Reading a Minibinder Interface on Acetaldehyde Dehydrogenase

The surface covered here is mostly helical: nonpolar side chains and small residues form a shallow, greasy floor, with acidic and basic residues scattered around it. It belongs to a bacterial acetaldehyde dehydrogenase, possibly one domain of the full protein. The binder is a 63-residue minibinder that lays two helices, joined by a loop, across this surface. All structures and all verdicts on binding below are computed, not measured at the bench.

Target sequence: MGTELDLTLAATVPIVTAVARSGTVSYAEVVSSISSKSASPGTRAGIDEFIETAAAALQVDGGAQRAKAIMVLNSAEPPIMMRNTVYCLVDGGVDHQRIESDVLAMVERVRESVPGYRLKQRIQFETFSSQNPLHIPETGKFTGSRVSVLVEVTGAGATS

Starting binder sequence: MDESELTIAIKVLLAAIEYLKDTPGDGDNKEKTRKLAKAVASLFFKFLFRYRNRDRRRRRDRR

Predicted complex (target, then binder):
């Protein structure tokens, strides 16, 4: 769990950083998918550590105002790679094309050093207007954009 | 795996820092860079600790 957490944070925090260049990230959420075969004894303690540490890093290092992290255990094949979904709620008035360009530029720069770092799908955008807001239990109605980024990191591109 | 997860994590953050430094922007990029650099420093010290412990285990295993 320790180095997997470090890798998860390293893979996801820069995405929040890049999104934050275009607007205020009022909320960031990371969903990290790992194999259930990799779960160690004491999985509950490891989950609690992940939740606390990742949320703090997304805020302090990534720049989100609030953050949450979720670990999902699955029965998929157990490669060393992780898949992480990063959701950012960005306050209204932002240019989706600029956000996409910034995230892609960051990812391509990282790939020069870490070829196994990549987006696994097109960056997704959803707009919430005053007529169709997103309801957040803690803070009420949100208007703005949700940016969804699916990023994967594998070993140093030893396989091509 | 040819590289440890910690080494990969450090490489990703360092590259993200270079992205910020090379991207046109104001002082906001400098603050974002400082935040990522602090994260790199934390991981680097963790790397040194694991490297030292790995080296001690290798010495014992060579007997």
């Amino acid at each position: 769990m320790g180095t997997e957490l470090d890798l998860t944070l390293a893979a996801t925090v820069p995405i929040v950083t890049a999104v934050a260049r275009s607007g205020t990230v009022s909320y960031a959420e990371v969903v990290s998918s790992i194999s259930s075969k990799s779960a160690s004894p004491g999985t509950r303690a490891g989950i609690d550590e992940f939740i606390e540490t990742a949320a703090a890093a997304l805020q302090v290092d990534g720049g989100a105002q609030r953050a949450k992290a979720i670990m999902v255990l699955n029965s998929a094949e157990p490669p060393i790679m992780m898949r992480n979904t990063v959701y950012c709620l960005v306050d209204g008035g932002v240019d989706h094309q600029r956000i996409e360009s910034d995230v892609l530029a960051m990812v391509e720069r990282v790939r020069e050093s870490v070829p196994g770092y990549r987006l696994k799908q097109r960056i997704q955008f959803e707009t919430f207007s005053s007529q169709n807001p997103l309801h957040i239990p803690e803070t009420g109605k949100f208007t703005g954009s949700r940016v969804s980024v699916l990023v994967e990191v594998t070993g140093a591109g030893a396989t091509s | 795996m040819d590289e440890s997860e910690l080494t990969i994590a450090i490489k990703v953050l360092l590259a993200a820092i270079e992205y910020l430094k090379d991207t046109p922007g104001d002082g906001d990029n400098k603050e974002k860079t400082r935040k990522l650099a602090k994260a790199v420093a934390s991981l680097f010290f963790k790397f040194l600790f694991r490297y030292r412990n790995r080296d001690r285990r290798r010495r014992r295993d060579r007997r």

In the starting model, the binder's first helix supplies most of the contacts. Val12 and Leu13 meet the target's Ala10, Tyr19 sits among Arg21, Ala105, Met106 and Arg109, and Glu5 reaches Thr3. The second helix adds Lys46, which pairs with the target's Asp6. Each trial below changes the best design so far.

The first trial combines L13Q, T23V and K46G. Leu13, in helix 1, packs against the target's Ala10 and Pro14; Thr23, in the loop, rests on Arg21; Lys46, in helix 2, forms a salt bridge with Asp6. Against the target, the L13Q, T23V, K46G variant is predicted to perform worse than the best design so far, which stays unchanged. Gln13 keeps Ala10 but loses Pro14, Val23 still touches Arg21, and Gly46 has no lasting contact. The binder also shifts in the model. Losing the charge pair with Asp6 may contribute, though the three replacements cannot be separated.

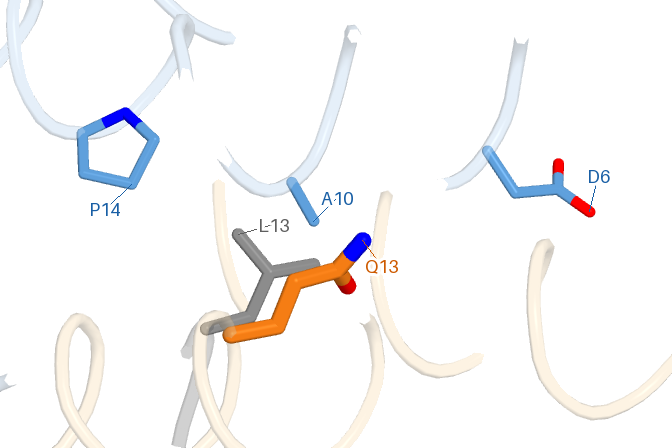
Close-up of L13Q, with the old side chain in gray, the new one in orange and the target's Asp6, Ala10 and Pro14 in blue. Throughout, dashed lines are the polar contacts of just the one model drawn; only those that persist from model to model count as bonds in the text.

The next trial brings A15D, A16D and P24E. In helix 1, Ala15 lies on the target's Val110 and Ala16 on Pro14; in the loop, Pro24 uses its backbone to hydrogen-bond with Arg21. Should the binder carry A15D, A16D and P24E, its affinity for the target is predicted to fall far, so none is kept. The model gives no trustworthy placement, so new contacts cannot be read. A likely factor is that two acidic side chains replace small nonpolar ones beside Val110 and Pro14.

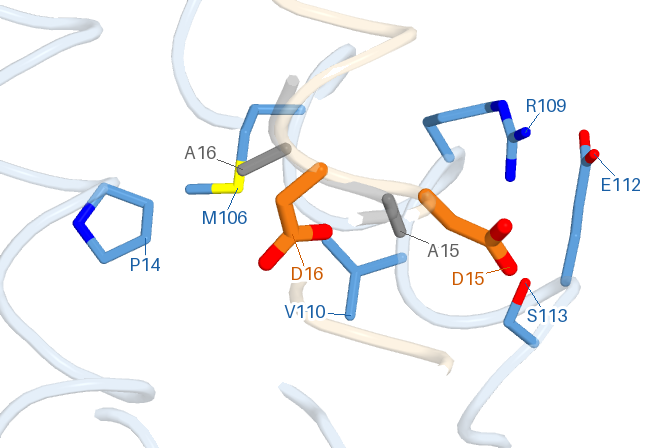
Close-up of A15D and A16D, laid onto the earlier design's pose, near the target's Pro14, Met106 and Val110.

The third trial joins A15Y, Y19R and L36T. Ala15 rests on the target's Val110. Tyr19 packs on Arg21, Ala105, Met106 and Arg109, and its side chain hydrogen-bonds to the backbone of Asp102. Leu36, in helix 2, only grazes Val13, Thr17 and Asp61. In the A15Y, Y19R, L36T variant, the binder's hold on the target is predicted to be far weaker, and the earlier design stands. Its position on the target is too uncertain to interpret, and this trial alone cannot say which replacement matters most.

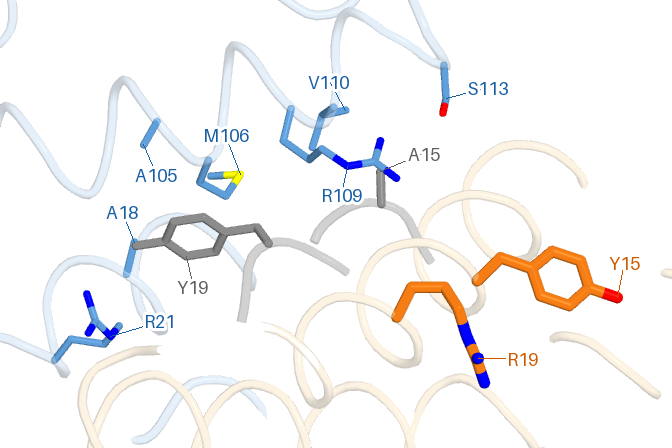
Close-up of A15Y and Y19R, laid onto the earlier design's pose, near the target's Arg21, Met106, Arg109 and Val110.

Trial four makes A16Q, K46R and R50T. Ala16 touches the target's Pro14, Lys46 pairs with Asp6, and Arg50, near the end of helix 2, makes only marginal contact with Thr3. In terms of binding the target, A16Q, K46R and R50T presumably make the binder far inferior to the best design so far, and they are dropped. No reliable interface emerges. K46R keeps the positive charge, so charge at that position does not explain the result; a larger, polar side chain at position 16 is one possible cause.

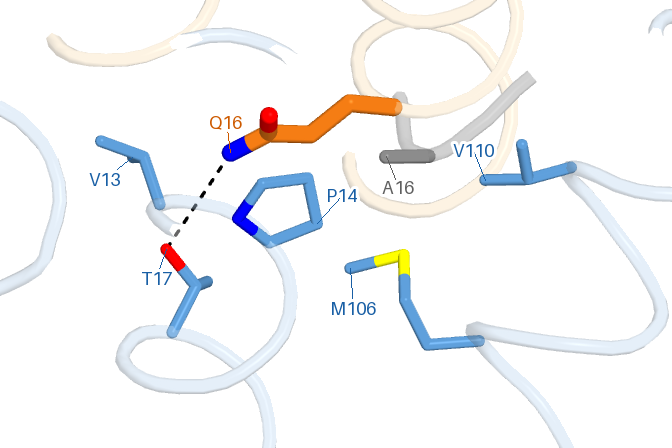
Close-up of A16Q, with the target's Val13, Pro14, Thr17, Met106 and Val110.

The fifth trial tests Y19R alone. Tyr19 is the aromatic residue of helix 1 that sits among Arg21, Ala105, Met106 and Arg109 of the target and bonds to the backbone of Asp102. Against the target, the Y19R variant is predicted to perform far worse than the best design so far, which is retained. The model cannot settle on a pose. Since this is a single replacement, the loss belongs to it: arginine removes the aromatic ring and probably puts a positive charge close to the target's own Arg21 and Arg109.

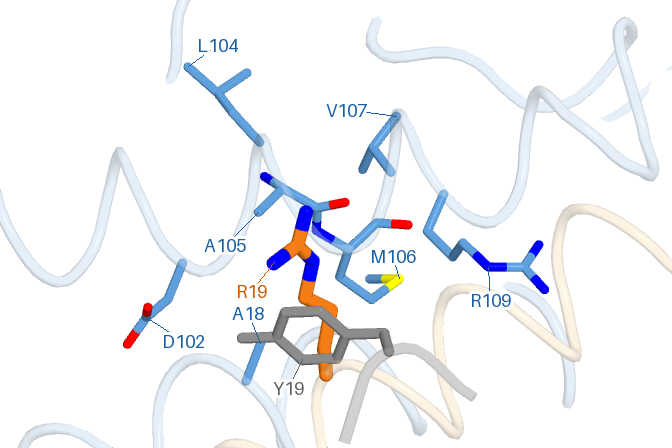
Close-up of Y19R, laid onto the earlier design's pose, near the target's Asp102, Ala105, Met106 and Arg109.

Trial six changes helix 1 three times: E5W, L13V and A15L. Glu5 hydrogen-bonds to the target's Thr3 and to the backbone of Glu4, though its negative charge also lies close to that of Glu4. Leu13 covers Ala10 and Pro14, and Ala15 meets Val110. Should the binder carry E5W, L13V and A15L, its affinity for the target is expected to fall far, so the set is set aside. No dependable contacts can be listed. Tryptophan cannot replace the carboxylate's hydrogen bonds, which may matter, but the blame remains shared.

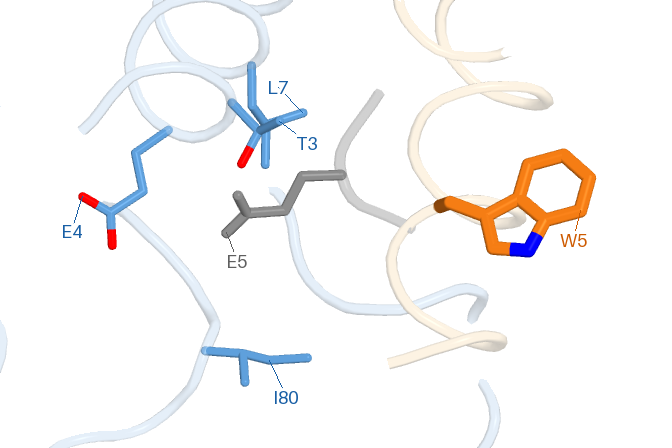
Close-up of E5W, laid onto the earlier design's pose, near the target's Thr3, Glu4 and Leu7.

Trial seven combines A16S, E18P and L43K. Ala16 lies on the target's Pro14, Glu18 packs on Arg109, and Leu43, in helix 2, rests on Asp6. In the A16S, E18P, L43K variant, the binder's hold on the target is predicted to be far weaker, and the best design so far does not change. The modelled complex is too uncertain to show what replaces the old contacts. Proline often disrupts a helix when placed within one, so E18P is a plausible contributor, but it is not tested separately.

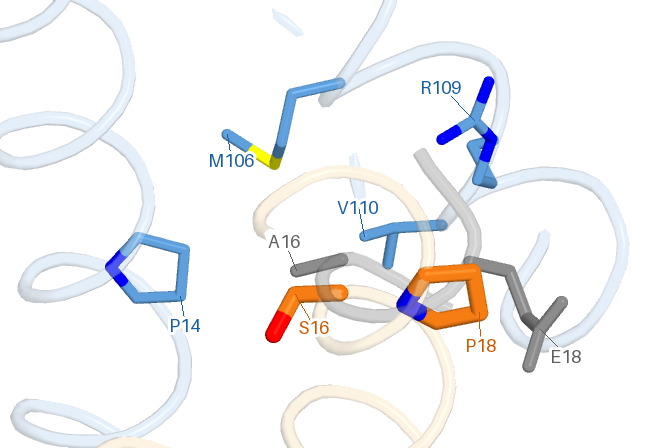
Close-up of A16S and E18P, with the target's Pro14, Met106, Arg109 and Val110.

The eighth trial introduces A9E, A15D and L20Q, all in helix 1. Ala9 touches the target's Leu7, Ala15 touches Val110, and Leu20 packs on Thr17. In terms of binding the target, A9E, A15D and L20Q presumably make the binder far inferior to the best design so far, and none is carried forward. Again, the binder has no well-defined place on the target. All three replacements add polarity, and two add negative charge next to nonpolar Leu7 and Val110, which probably suits that surface poorly.

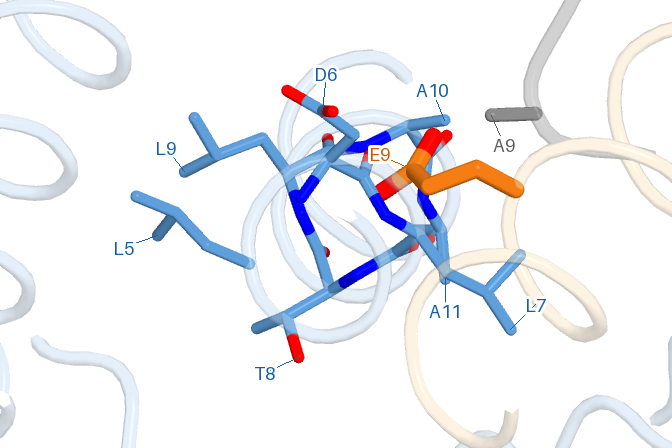
Close-up of A9E, laid onto the earlier design's pose, near the target's Asp6, Leu7 and Ala10.

Trial nine tries A16L, T23I and A39P. Ala16 contacts the target's Pro14, Thr23 contacts Arg21, and Ala39, in helix 2, just reaches Asp61. Against the target, the A16L, T23I, A39P variant is predicted to perform about on par with the best design so far, which stays in place. Leu16 now reaches Thr17 as well as Pro14, Ile23 keeps Arg21, and Pro39 packs on Asp61. The pose moves, though, and Glu5 loses its bond to Thr3. Such gains and losses may offset each other.

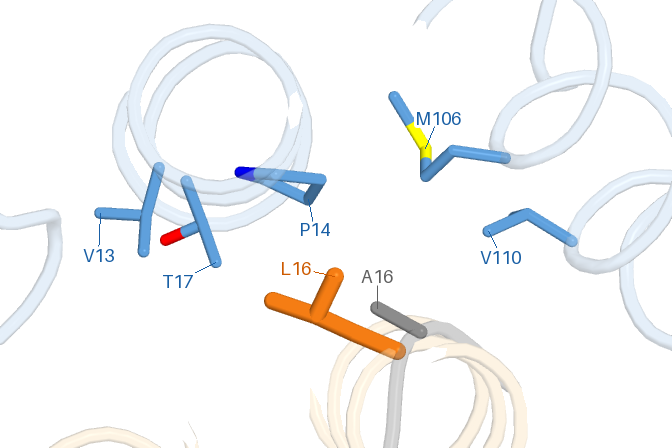
Close-up of A16L, with the target's Pro14, Thr17, Met106 and Val110.

Trial ten is R50M alone. Arg50 has only a faint contact with the target's Thr3. Should the binder carry R50M, its affinity for the target is predicted to hold roughly steady, so Arg50 remains. Met50 comes only marginally near Asp6, while the pose shifts and contacts around Arg21 rearrange. The old side chain contributes little in this model, so there is probably little to lose.

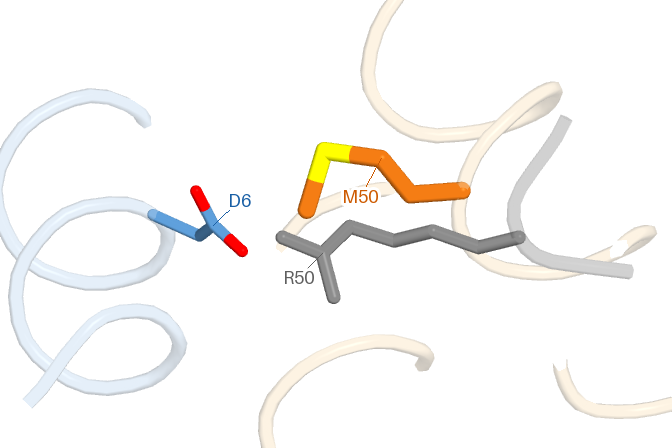
Close-up of R50M, with the old binder laid onto the new pose, near the target's Asp6.

The eleventh trial sets E5D, L36K and K46L together. Glu5 bonds to the target's Thr3 and the backbone of Glu4, Leu36 skims Val13, Thr17 and Asp61, and Lys46 pairs with Asp6. In the E5D, L36K, K46L variant, the binder's hold on the target is predicted to be far weaker, and the earlier design is kept. Asp5 still packs on Thr3 but loses the hydrogen bonds and stays close to Glu4's like charge. Lys36 packs on Thr17, Ala20 and Arg21, and Leu46 finds no steady partner. A positive charge beside Arg21 may hurt, but the replacements are not separated.

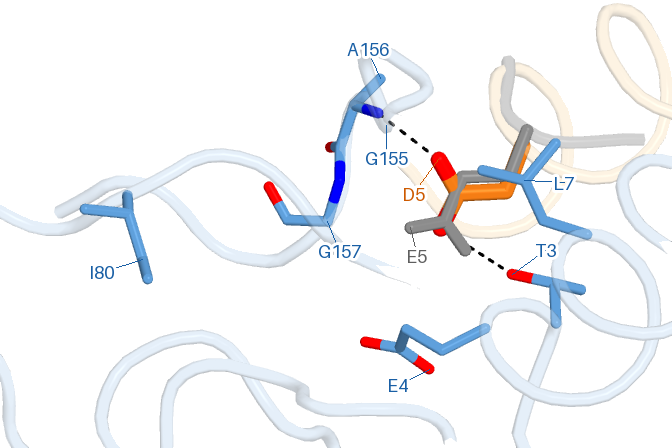
Close-up of E5D, with the target's Thr3, Glu4 and Leu7.

Trial twelve returns to position 50 with R50G, again removing the side chain that barely meets the target's Thr3. In terms of binding the target, R50G presumably leaves the binder about on par with the best design so far, and Arg50 stays. Gly50 makes no lasting contact. As with methionine, the likely reason is that a marginal contact has little to give up.

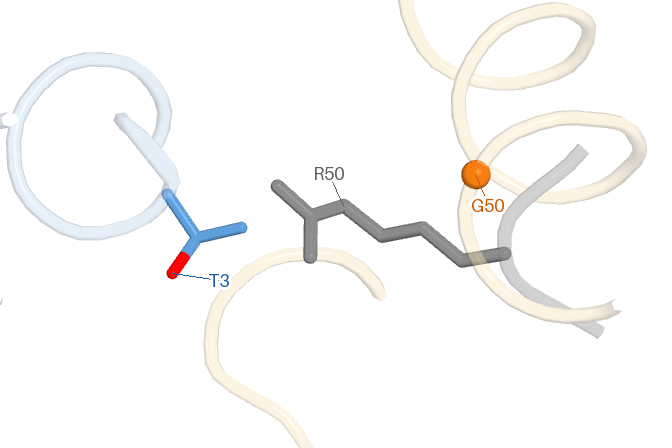
Close-up of R50G, with the target's Thr3.

Trial thirteen makes Y19W alone. Tyr19 packs on the target's Arg21, Ala105, Met106 and Arg109 and bonds to the backbone of Asp102. Against the target, the Y19W variant is predicted to perform better than the best design so far, and it takes that place. Trp19 gives up the hydrogen bond but keeps the four packing partners and adds Ala18 and Asp102. Its larger aromatic surface probably fills this patch more fully.

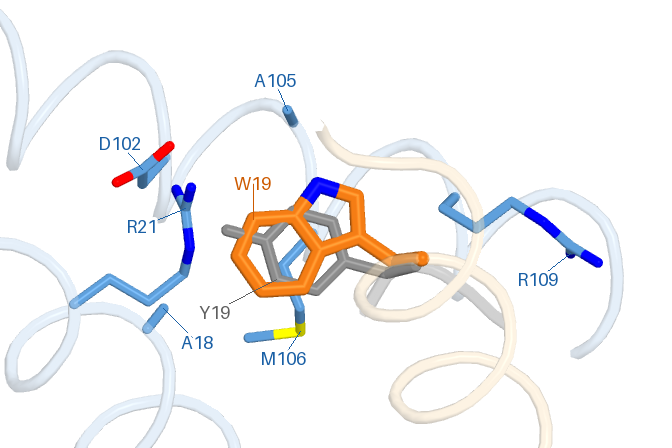
Close-up of Y19W, with the target's Ala18, Arg21, Asp102, Met106 and Arg109.

With Trp19 in place, trial fourteen tests E18A. Glu18 now makes only slight contact with the target's Arg109. Should the binder carry E18A, its affinity for the target is predicted to stay about the same, so Glu18 is retained. Ala18 is just as marginal beside Arg109, and Ala16 loses its contact with Met106. The opposite charge on Glu18 seems to be little used in this pose.

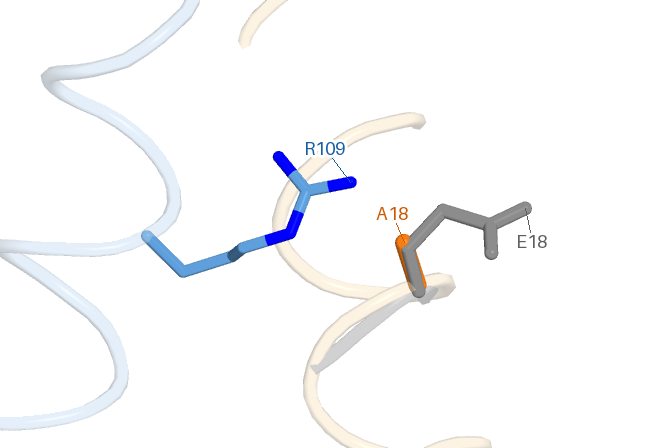
Close-up of E18A, with the target's Arg109.

Trial fifteen adds E5N, A39G and F47V to the Trp19 design. Glu5 bonds to the target's Thr3 and the backbone of Glu4, near Glu4's like charge; Ala39 packs on Asp61; Phe47, in helix 2, has no steady contact. In the E5N, A39G, F47V variant, the binder's hold on the target is predicted to be stronger, and all three replacements are carried forward. Asn5 keeps the bond to Thr3 and the packing on Leu7, Gly39 merely grazes Asp61, and Val47 packs on Asp6. Lys32 also gains side-chain hydrogen bonds to the backbones of Ala20 and Gly23. Removing the negative charge near Glu4 may help, but the benefit cannot be assigned to one replacement.

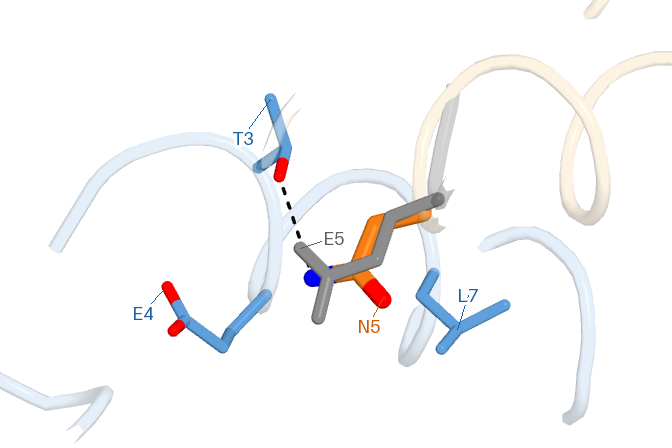
Close-up of E5N, with the target's Thr3, Glu4 and Leu7.

Trial sixteen places A16M in this updated design, where Ala16 rests on the target's Pro14. In terms of binding the target, A16M presumably leaves the binder about on par with the best design so far, and Ala16 stays. Met16 keeps Pro14 and adds Thr17 and Met106, while a hydrogen bond to Arg21 passes from Thr33 to Thr23. The contacts do not explain why this wider reach brings no predicted gain.

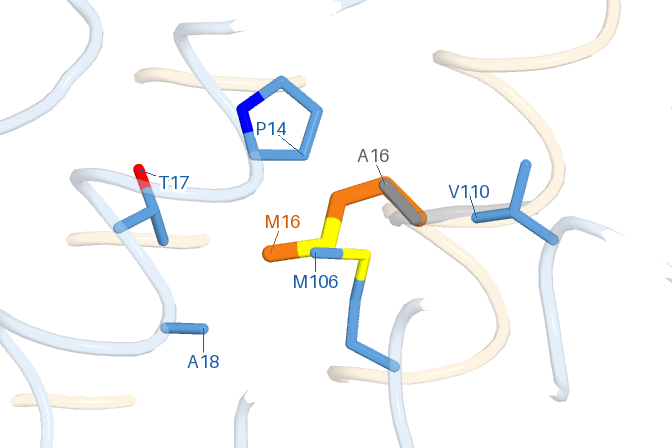
Close-up of A16M, with the target's Pro14, Thr17, Met106 and Val110.

The best design overall is therefore the starting binder with E5N, Y19W, A39G and F47V, and it is predicted to bind better than the start.

Final binder sequence: MDESNLTIAIKVLLAAIEWLKDTPGDGDNKEKTRKLAKGVASLFFKVLFRYRNRDRRRRRDRR

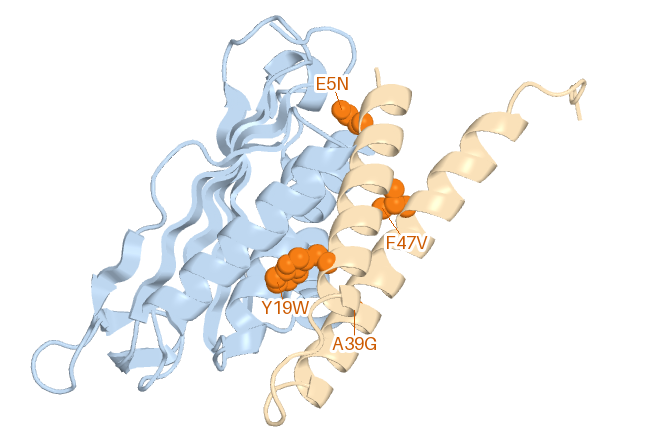
The whole final complex, with the target in pale blue, the binder in pale orange and the side chains that differ from the start as orange spheres.

What the predictions favor is a binder whose first helix lies snugly on the target's nonpolar floor. Position 19 is the clearest case: it wants a large aromatic side chain among Arg21, Met106 and Arg109, with tryptophan ahead of tyrosine, and arginine there is best avoided. Val12 and Leu13 supply nonpolar cover over Ala10, and the trials replacing Leu13 all fare worse, though always with other changes. Ala9 and Ala15 sit against Leu7 and Val110; every set that alters them does far worse, so small and nonpolar is the cautious choice. Position 16 accepts methionine, and leucine within a set, without predicted gain, while sets bringing aspartate, glutamine or serine there do far worse.

At position 5, a neutral side chain that can still hydrogen-bond to Thr3 looks suitable beside Glu4, although asparagine is tested only in company. On the second helix, Leu36 and Leu43 offer nonpolar contact, and Lys32, Lys46 and Arg50 supply positive charge or hydrogen bonds. In the final model, Lys46 pairs with Asp61 and Arg50 with Asp6. Position 50 tolerates methionine or glycine in the starting design, but neither is tried in the final one. Above all, the predictions advise against placing acidic groups on the nonpolar floor or new positive charge beside Arg21 and Arg109.